# Side-chain swaps in a minibinder against an EthD domain protein

The target is an EthD domain-containing protein from the leotiomyceta, a group of fungi. Its binding site is a mainly helical surface with an adjoining loop, and the binder is a helical miniprotein of 89 residues. Every structure and binding outcome described here comes from computation, not experiment.

Target sequence: MATERQLVCLTILSYRRAEISEQSYRDYMLNTHAPLVGKLLEKYGVLQWTMSHNTSMTRPMTDALHDEQFIYTADYHSVVQFVLPDIECFAKMQEDPFYVDNIKPDHERFADTEKSKFMVGYYTKLMEDGQFLWPVAG

Starting binder sequence: GVTLNDLLEKNGDNLFDILMSFLITRSKMHNDYFELVIETGSEDSEEAKAFKEELEESLFELREDFIEELKENGISEEAIEFFREKFQQ

Predicted complex (target, then binder):
């Protein structure tokens, strides 16, 4: 645990632009967008950053889930999460000239930003590297 | 494994500045392609395919220029090999 403060998780739920293939979408996000923004996220205190891409290869994997609770799937193309000590860290980053000039415009070029959704929740890590982390840190 | 932060510690702000300039240019090249794809409605249009071939050539030249700039600025061979592998395709 990096801090004793309650951590937050910003989640961004996104769609690719319909004209851009899922391969182009994922490859760009990982290999050009991510290295472009990663050090800025470090500068502003982001503790963790993850991406999950829903692709034609991963969608059939839901067939392995047999429980009646696993009937309906979401259709977002990516889920991006940031773990932060305070949401204001991200808000301050958004005011940085590098973010304004290079990151904000980049986002609109590969994602259908009008459909994107986001939420902020409390973050609790319960499993890491195959190890159950109970009781939770307090 | 060797991380970007390991290489930045060894090579300093010169590596960071060169890398960020390269990534900004790479981003602009991809965004021009995405704009054409959006205008034509598909990556499979003849216009998008032709642009993609030009993009691939331009990205290759950009990578070679980036590697040469790293060498000219005394960036470690370890970092050069790291970026050669990372941006090979």
């Amino acid at each position: 645990m990096a801090t004793e403060r309650q951590l937050v998780c910003l989640t961004i739920l996104s769609y690719r632009r319909a004209e851009i293939s899922e391969q182009s979408y994922r490859d760009y996000m990982l290999n050009t967008h991510a290295p472009l923004v990663g050090k800025l996220l470090e500068k502003y205190g982001v503790l963790q950053w993850t991406m999950s891409h829903n692709t034609s290869m991963t969608r059939p994997m839901t067939d392995a889930l047999h429980d009646e609770q696993f009937i309906y799937t979401a259709d977002y193309h990516s889920v991006v999460q940031f773990v932060l000590p305070d949401i204001e860290c991200f808000a301050k980053m958004q005011e940085d000239p590098f973010y304004v000039d290079n990151i904000k415009p980049d986002h609109e070029r590969f994602a259908d930003t009008e459909k994107s959704k986001f939420m902020v929740g409390y973050y609790t890590k319960l499993m890491e590297d195959g190890q159950f982390l109970w009781p939770v840190a307090g | 494994g060797v991380t970007l932060n390991d290489l930045l510690e060894k090579n300093g702000d010169n590596l960071f500045d060169i890398l960020m300039s390269f990534l900004i240019t790479r981003s602009k090249m991809h965004n021009d392609y995405f704009e054409l794809v959006i205008e034509t409605g598909s990556e499979d249009s003849e216009e998008a395919k032709a642009f993609k071939e030009e993009l691939e050539e331009s990205l290759f030249e950009l990578r070679e220029d980036f590697i040469e700039e790293l060498k000219e600025n005394g960036i470690s061979e370890e970092a050069i090999e790291f970026f050669r592998e990372k941006f090979q395709q």

The binder's second helix runs across the target's Pro35, Leu36, Tyr28, Asp106 and Arg109 toward the loop bearing Glu19, Ile20 and Ser21, while its first helix meets the target's Lys39. All swaps are in the binder. Each candidate is made from, and compared with, the current lead, initially the starting design.

1. The first candidate combines I24M and F34Y. Binder Ile24 rests on target Asn102, and Phe34 on the target's Ile20, Tyr28 and Arg109. Predicted binding is much weaker. Met24 shifts to target Phe98 and Tyr34 keeps the same partners, but hydrogen bonds to the target's Tyr28 and Ser21 are lost elsewhere. The longer methionine or the added hydroxyl may disturb the helix's seating.

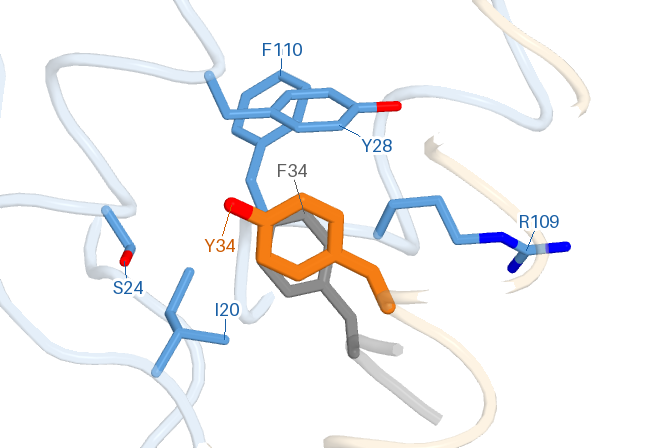
F34Y beside target Ile20, Tyr28 and Arg109, with the old side chain gray, the new one orange and target residues blue. Here and below, any dashes link polar atoms that lie close in one sampled model; some don't hold up in repeat predictions, and the text doesn't count them.

2. F34L is paired with E43L, which replaces a loop glutamate hydrogen-bonded to the target's Ser21 and Ser24. The candidate is far inferior by the score and has no reliable pose. Leucine offers less surface than phenylalanine, and its side chain cannot hydrogen-bond, so either swap could be responsible.

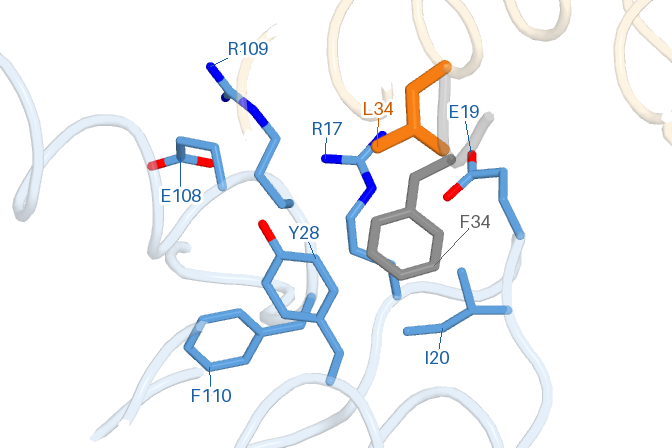
F34L near target Ile20, Tyr28 and Arg109.

3. N5S, L8Q and R26E alter binder residues that respectively hydrogen-bond to target Lys39 and Glu42, lie against Lys39, and hydrogen-bond to target Thr32. Together they are predicted to diminish binding. Ser5 bonds only to Glu42, Gln8 trades packing for a bond to Lys39, and Glu26 touches Thr32 without bonding. New bonds to target Arg109 apparently fail to compensate for these changes and a lost bond to Asp106.

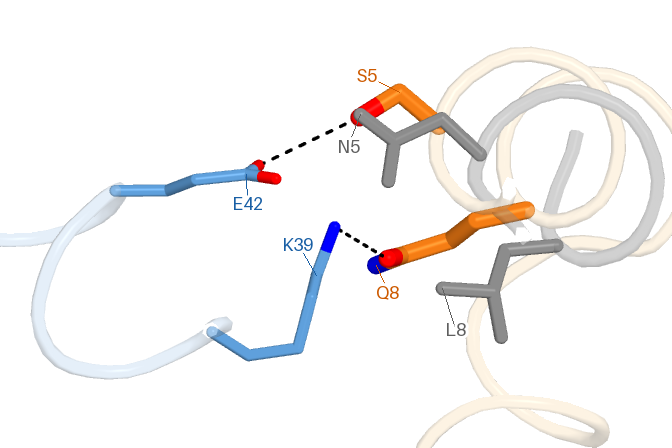
N5S and L8Q with target Lys39 and Glu42.

4. N5Q lengthens the binder's link to target Lys39 and Glu42, M20L changes a residue grazing the target's Pro35, Leu36 and Phe98, and I24S shrinks the one on Asn102. This candidate comes out far behind in the prediction, with no dependable placement. Loss of nonpolar bulk at position 24 is one plausible cause.

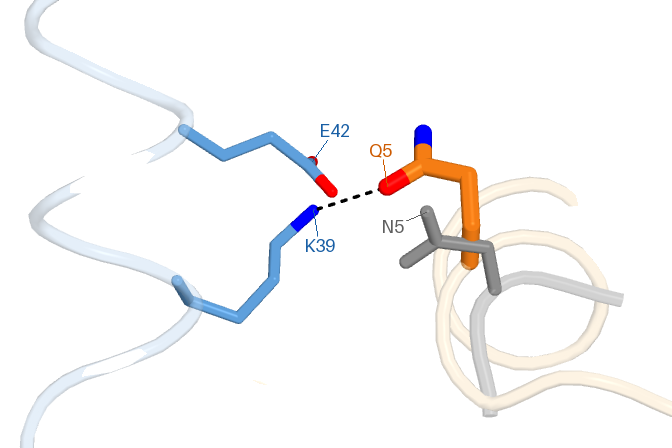
N5Q near target Lys39 and Glu42.

5. F34I, I38L and S42N act at the loop end of the site, where binder Phe34 covers target Ile20, Tyr28 and Arg109, Ile38 meets Arg17 and Glu19, and Ser42 brushes Glu19. By the model, the result is less likely to bind. Ile34 reaches Arg17 and Arg109 but leaves Ile20 and Tyr28, Leu38 keeps only Glu19, and Asn42 has no lasting partner. Thinner packing probably explains the decline.

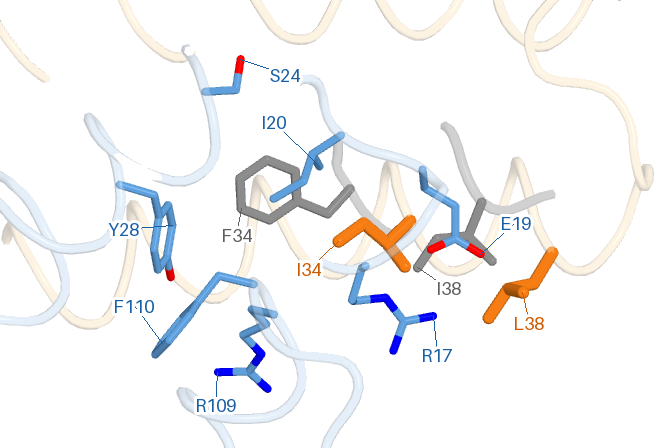
F34I and I38L among target Arg17, Glu19, Ile20, Tyr28 and Arg109.

6. N5Y and E43N change opposite ends of the interface, held by hydrogen bonds to the target's Lys39 and Glu42 on one side and Ser21 and Ser24 on the other. Predicted binding is far weaker, and the binder finds no settled position. Asparagine, shorter than glutamate and uncharged, may serve the serines poorly, though the bulky tyrosine could also interfere.

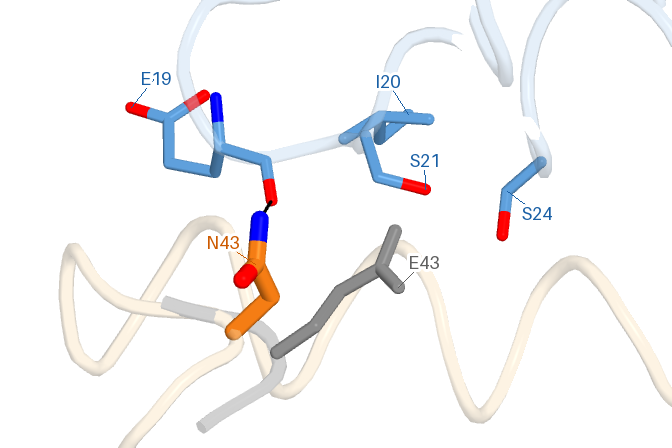
E43N near target Ser21 and Ser24.

7. H30F replaces a histidine lying against target Tyr28, and E53K reverses a charge with no regular target contact. The candidate is superior by the score and becomes the current lead, carrying both swaps forward. Phe30 still lies on Tyr28, while Lys53 stays clear of the target. A less polar ring may suit the tyrosine, but an indirect effect of the charge is also possible.

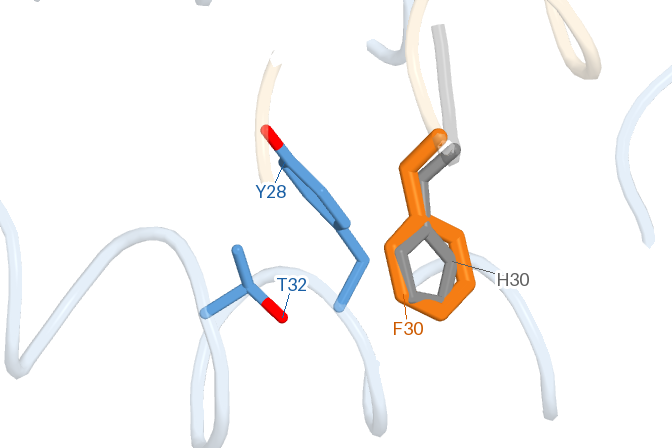
H30F beside target Tyr28 and Thr32.

8. F34L returns with K86R. In the current lead, binder Phe34 also reaches target Phe110, and Lys86 hydrogen-bonds to the target's Asn31. The pair is predicted to diminish binding sharply. Leu34 retains Ile20, Tyr28 and Arg109 but misses Phe110, and Arg86 loses its partner. Packing on the target's Leu36, Asn102 and Thr32 also slips, suggesting a shift along the whole helix.

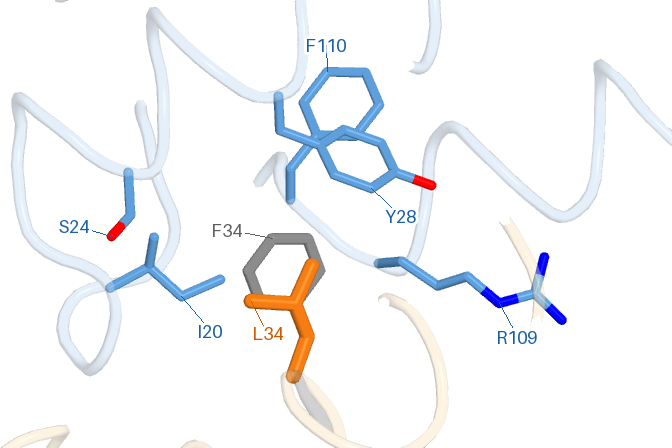
F34L with target Ile20, Tyr28, Arg109 and Phe110.

9. I24L changes the binder residue on target Phe98 and Asn102, while F30H restores histidine against Tyr28. The candidate comes out behind in the prediction. Leu24 keeps its partners and adds target Leu36, and His30 still meets Tyr28, so the contacts do not explain the setback.

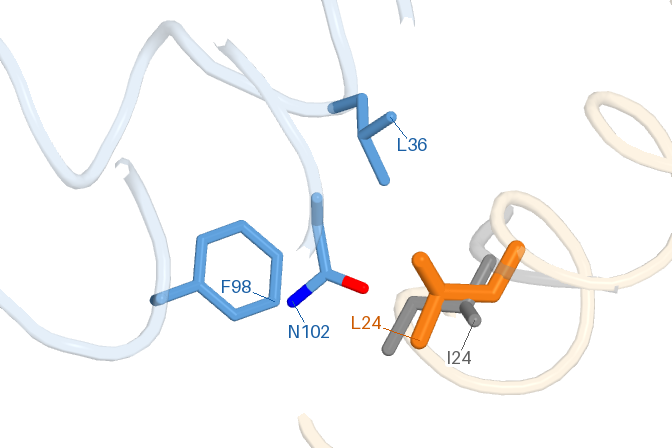
I24L among target Leu36, Phe98 and Asn102.

10. L23Y enlarges the binder residue on target Pro35 and Leu36, and V37N makes the one on Glu19 polar. The model rates this candidate much less likely to bind. Tyr23 keeps both partners, but Asn37 only skims Glu19. A salt bridge to target Arg17 and a bond to Arg109 appear as contacts with Glu42, Asp106 and Phe110 vanish, perhaps because the larger ring displaces the helix.

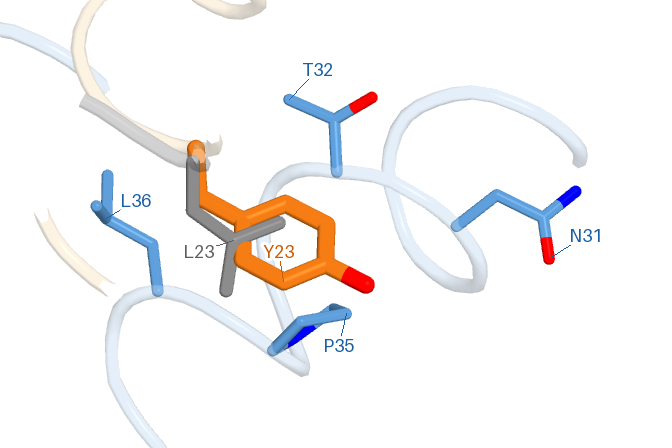
L23Y against target Pro35 and Leu36.

11. Next come N31H and E35D. Binder Asn31 hydrogen-bonds to target Asp106 and leans on Arg109, whereas Glu35 has no consistent partner. Predicted binding is stronger, and both swaps enter the current lead. His31 bonds to the target's Tyr28, Asp106 and Arg109, and Asp35 forms a salt bridge with Arg109, although binder Ser27 gives up its bonds. Histidine can both donate and accept hydrogen bonds, which probably suits this mixed-charge patch, but the credit remains shared.

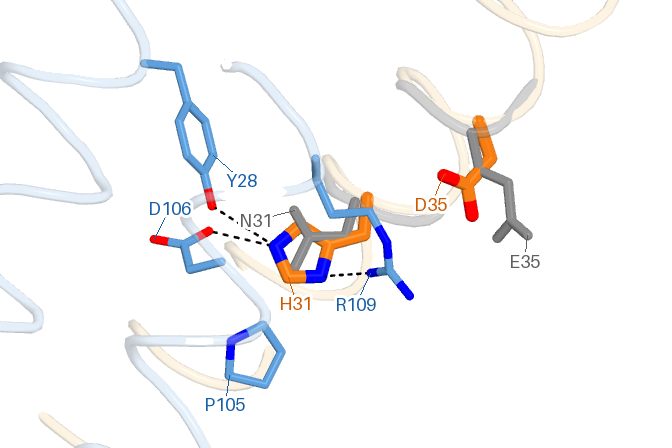
N31H and E35D with target Tyr28, Asp106 and Arg109.

12. M20P and I24S replace a methionine lightly touching target Pro35, Leu36 and Phe98, and an isoleucine seated on Phe98 and Asn102. The candidate falls far behind in the prediction. Ser24 bonds to Asn102 but leaves Phe98, which Pro20 merely grazes, and binder Phe16 loses target Lys39. Proline may distort the helix while serine leaves a nonpolar surface uncovered.

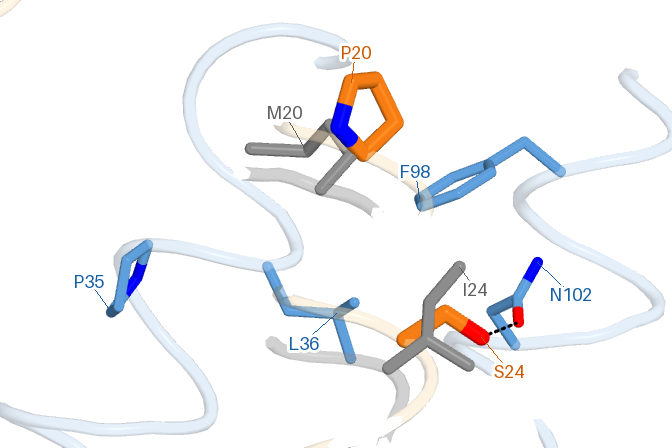
I24S and M20P near target Leu36, Phe98 and Asn102.

13. H31Y alters the binder's link to target Tyr28, Asp106 and Arg109, and V37H replaces a valine on Glu19 and Ile20. The result is greatly inferior by the score, with no trustworthy pose. Both new side chains are larger, so crowding is a reasonable guess.

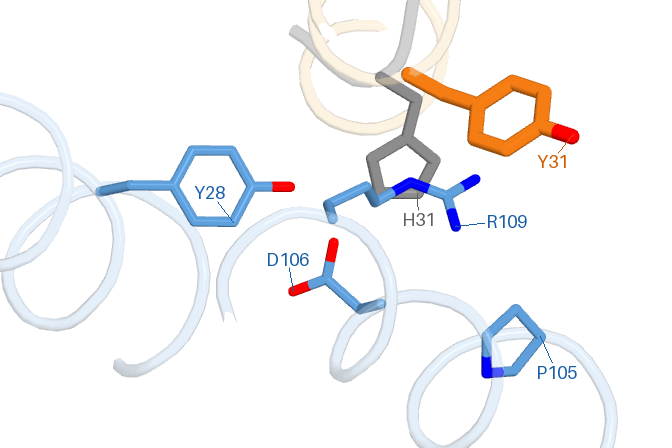
H31Y near target Tyr28, Asp106 and Arg109.

14. S27T is combined with L7V and E56D. Binder Ser27 now only brushes the target's Tyr28, Thr32, Leu36 and Asp106, and the other two positions have no stable target contact. These swaps are predicted to boost binding, and all pass into the current lead. Thr27 packs against Leu36, binder Leu4 gains target Lys39, and Phe30 gains Thr32, while some contacts with Thr32, Tyr28 and Phe110 lapse. Threonine's methyl group may fill a small gap, though Val7 and Asp56, still away from the target, could act indirectly.

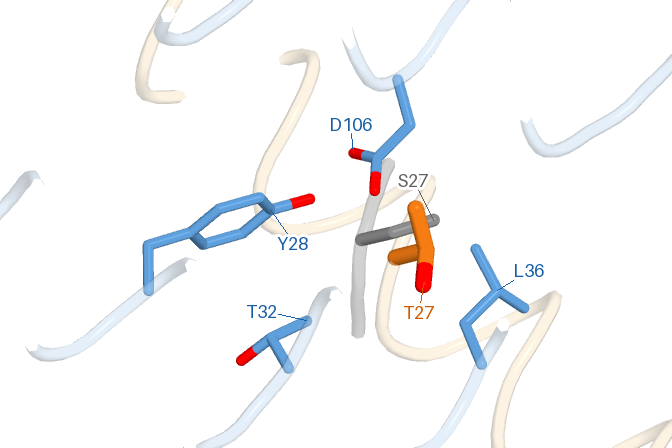
S27T among target Tyr28, Thr32, Leu36 and Asp106.

15. L23F, H31E and F34L change the binder residues on, respectively, the target's Pro35 and Leu36, its Asp106 and Arg109, and its Ile20, Tyr28 and Arg109. Predicted binding is much weaker, and no convincing complex emerges. Glu31 may be repelled by Asp106, compounding changes in size at the other two positions.

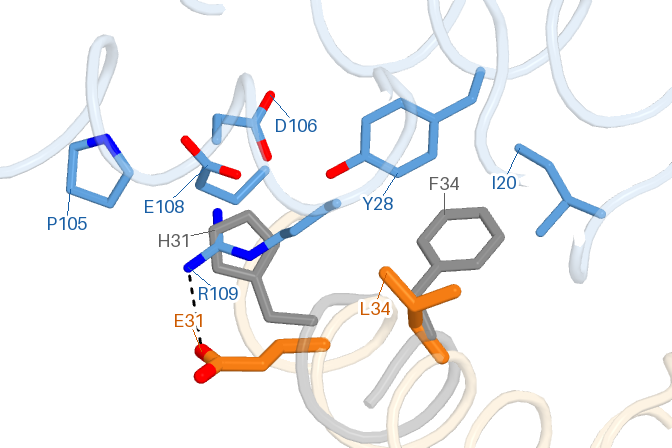
H31E and F34L near target Tyr28, Asp106 and Arg109.

16. R26T, S42E and E43L are made together. Binder Arg26 hydrogen-bonds to target Thr32 and the backbone of target Asn31, Ser42 skims Glu19, and Glu43 holds Ser21 and Ser24. By the model, binding becomes far less likely, and the pose is uncertain. Leu43 cannot replace the side-chain bonds to the serines, and Glu42 may bring like charges together at Glu19.

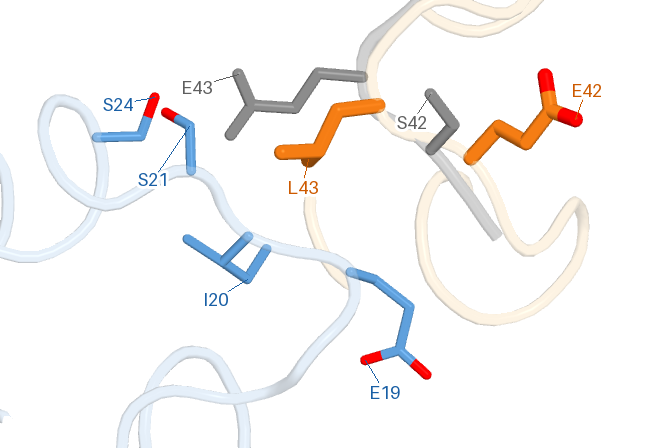
E43L and S42E, overlaid on the earlier design's pose, near target Glu19, Ser21 and Ser24.

17. R26Q changes the binder's hydrogen-bond donor to target Asn31 and Thr32, and F30H the ring on Tyr28 and Thr32. Predicted binding is essentially unchanged, and the current lead stays. Gln26 makes only glancing contact, while His30 keeps both partners. Unless the swaps offset each other, neither the arginine's bonds nor phenylalanine in particular seems essential here.

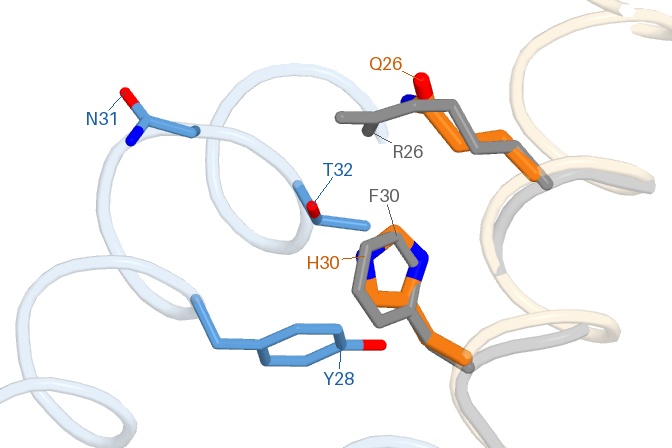
F30H and R26Q with target Tyr28, Asn31 and Thr32.

18. D35F and E43I replace the binder acids that engage target Arg109 and the Ser21–Ser24 pair. The candidate is far inferior by the score and cannot be placed with confidence. Nonpolar side chains can supply neither the salt bridge nor the hydrogen bonds, which probably accounts for the loss.

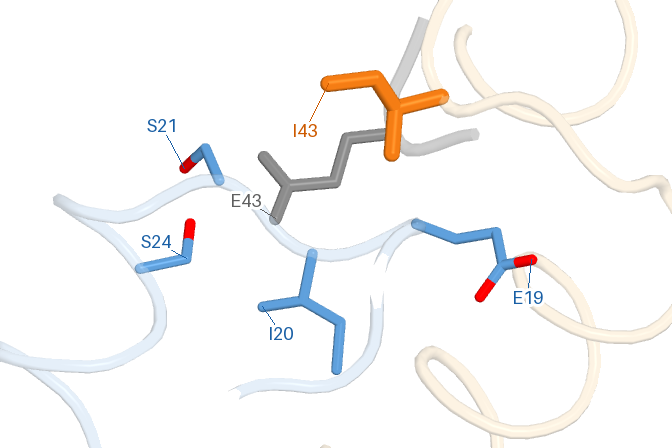
E43I near target Ser21 and Ser24.

19. N5K replaces the binder asparagine bonded to target Lys39, and L23S shrinks the leucine on Pro35 and Leu36. This candidate comes out behind in the prediction. Lys5 has no lasting contact, Ser23 keeps only Leu36, and binder Leu4 leaves Lys39. Repulsion between the lysines and reduced nonpolar cover are both plausible causes.

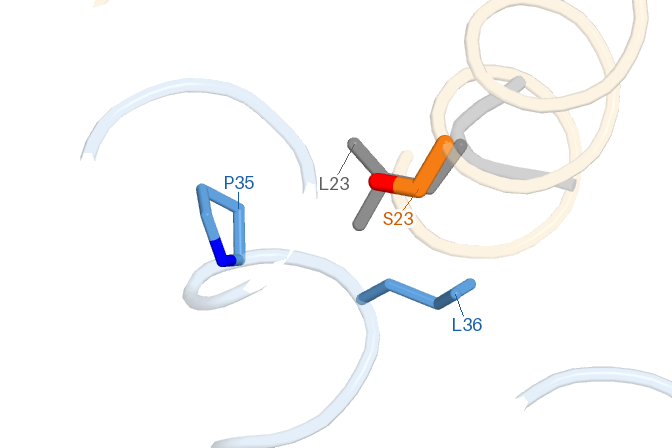
L23S beside target Pro35 and Leu36.

The best design overall is candidate 14, which carries L7V, S27T, H30F, N31H, E35D, E53K and E56D. Its predicted binding is much stronger than that of the starting design, and its interface is modelled with confidence.

Final binder sequence: GVTLNDVLEKNGDNLFDILMSFLITRTKMFHDYFDLVIETGSEDSEEAKAFKKELDESLFELREDFIEELKENGISEEAIEFFREKFQQ

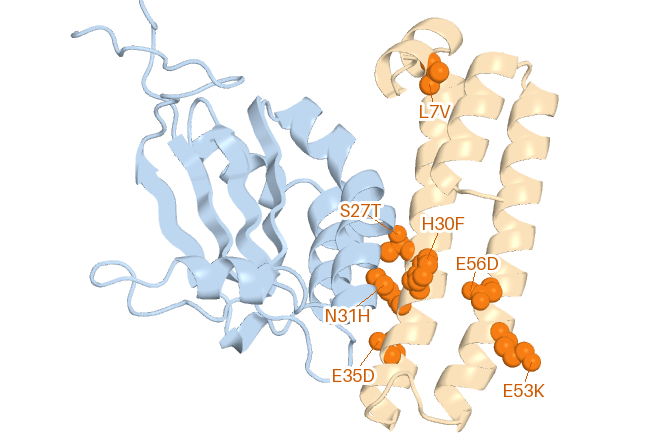
The whole final complex, with the target pale blue, the binder pale orange and side chains that differ from the start as orange spheres.

Because swaps always come in groups, the preferences of single positions are inferences. The predictions favor a binder whose second helix lays nonpolar side chains along the site: Leu23 on target Pro35 and Leu36, Met20 and Ile24 at Phe98, Phe34 across Ile20, Tyr28 and Arg109, and Val37 and Ile38 against the target loop. A small threonine at binder position 27 suits target Leu36, and either ring tried at position 30 can cover Tyr28, while position 26 appears to tolerate glutamine.

The favored polar contacts are binder His31 with target Asp106 and Arg109, Asp35 with Arg109, Glu43 with Ser21 and Ser24, and Asn5 with Lys39, whose side chain is also flanked by the binder's Leu4, Leu8 and Phe16. The predictions argue most consistently against replacing Phe34 or Glu43. They also disfavor candidates with aromatic rings or serine at position 23, serine at 24, polar residues at 37, proline within the second helix, or a charge placed beside a like charge on the target.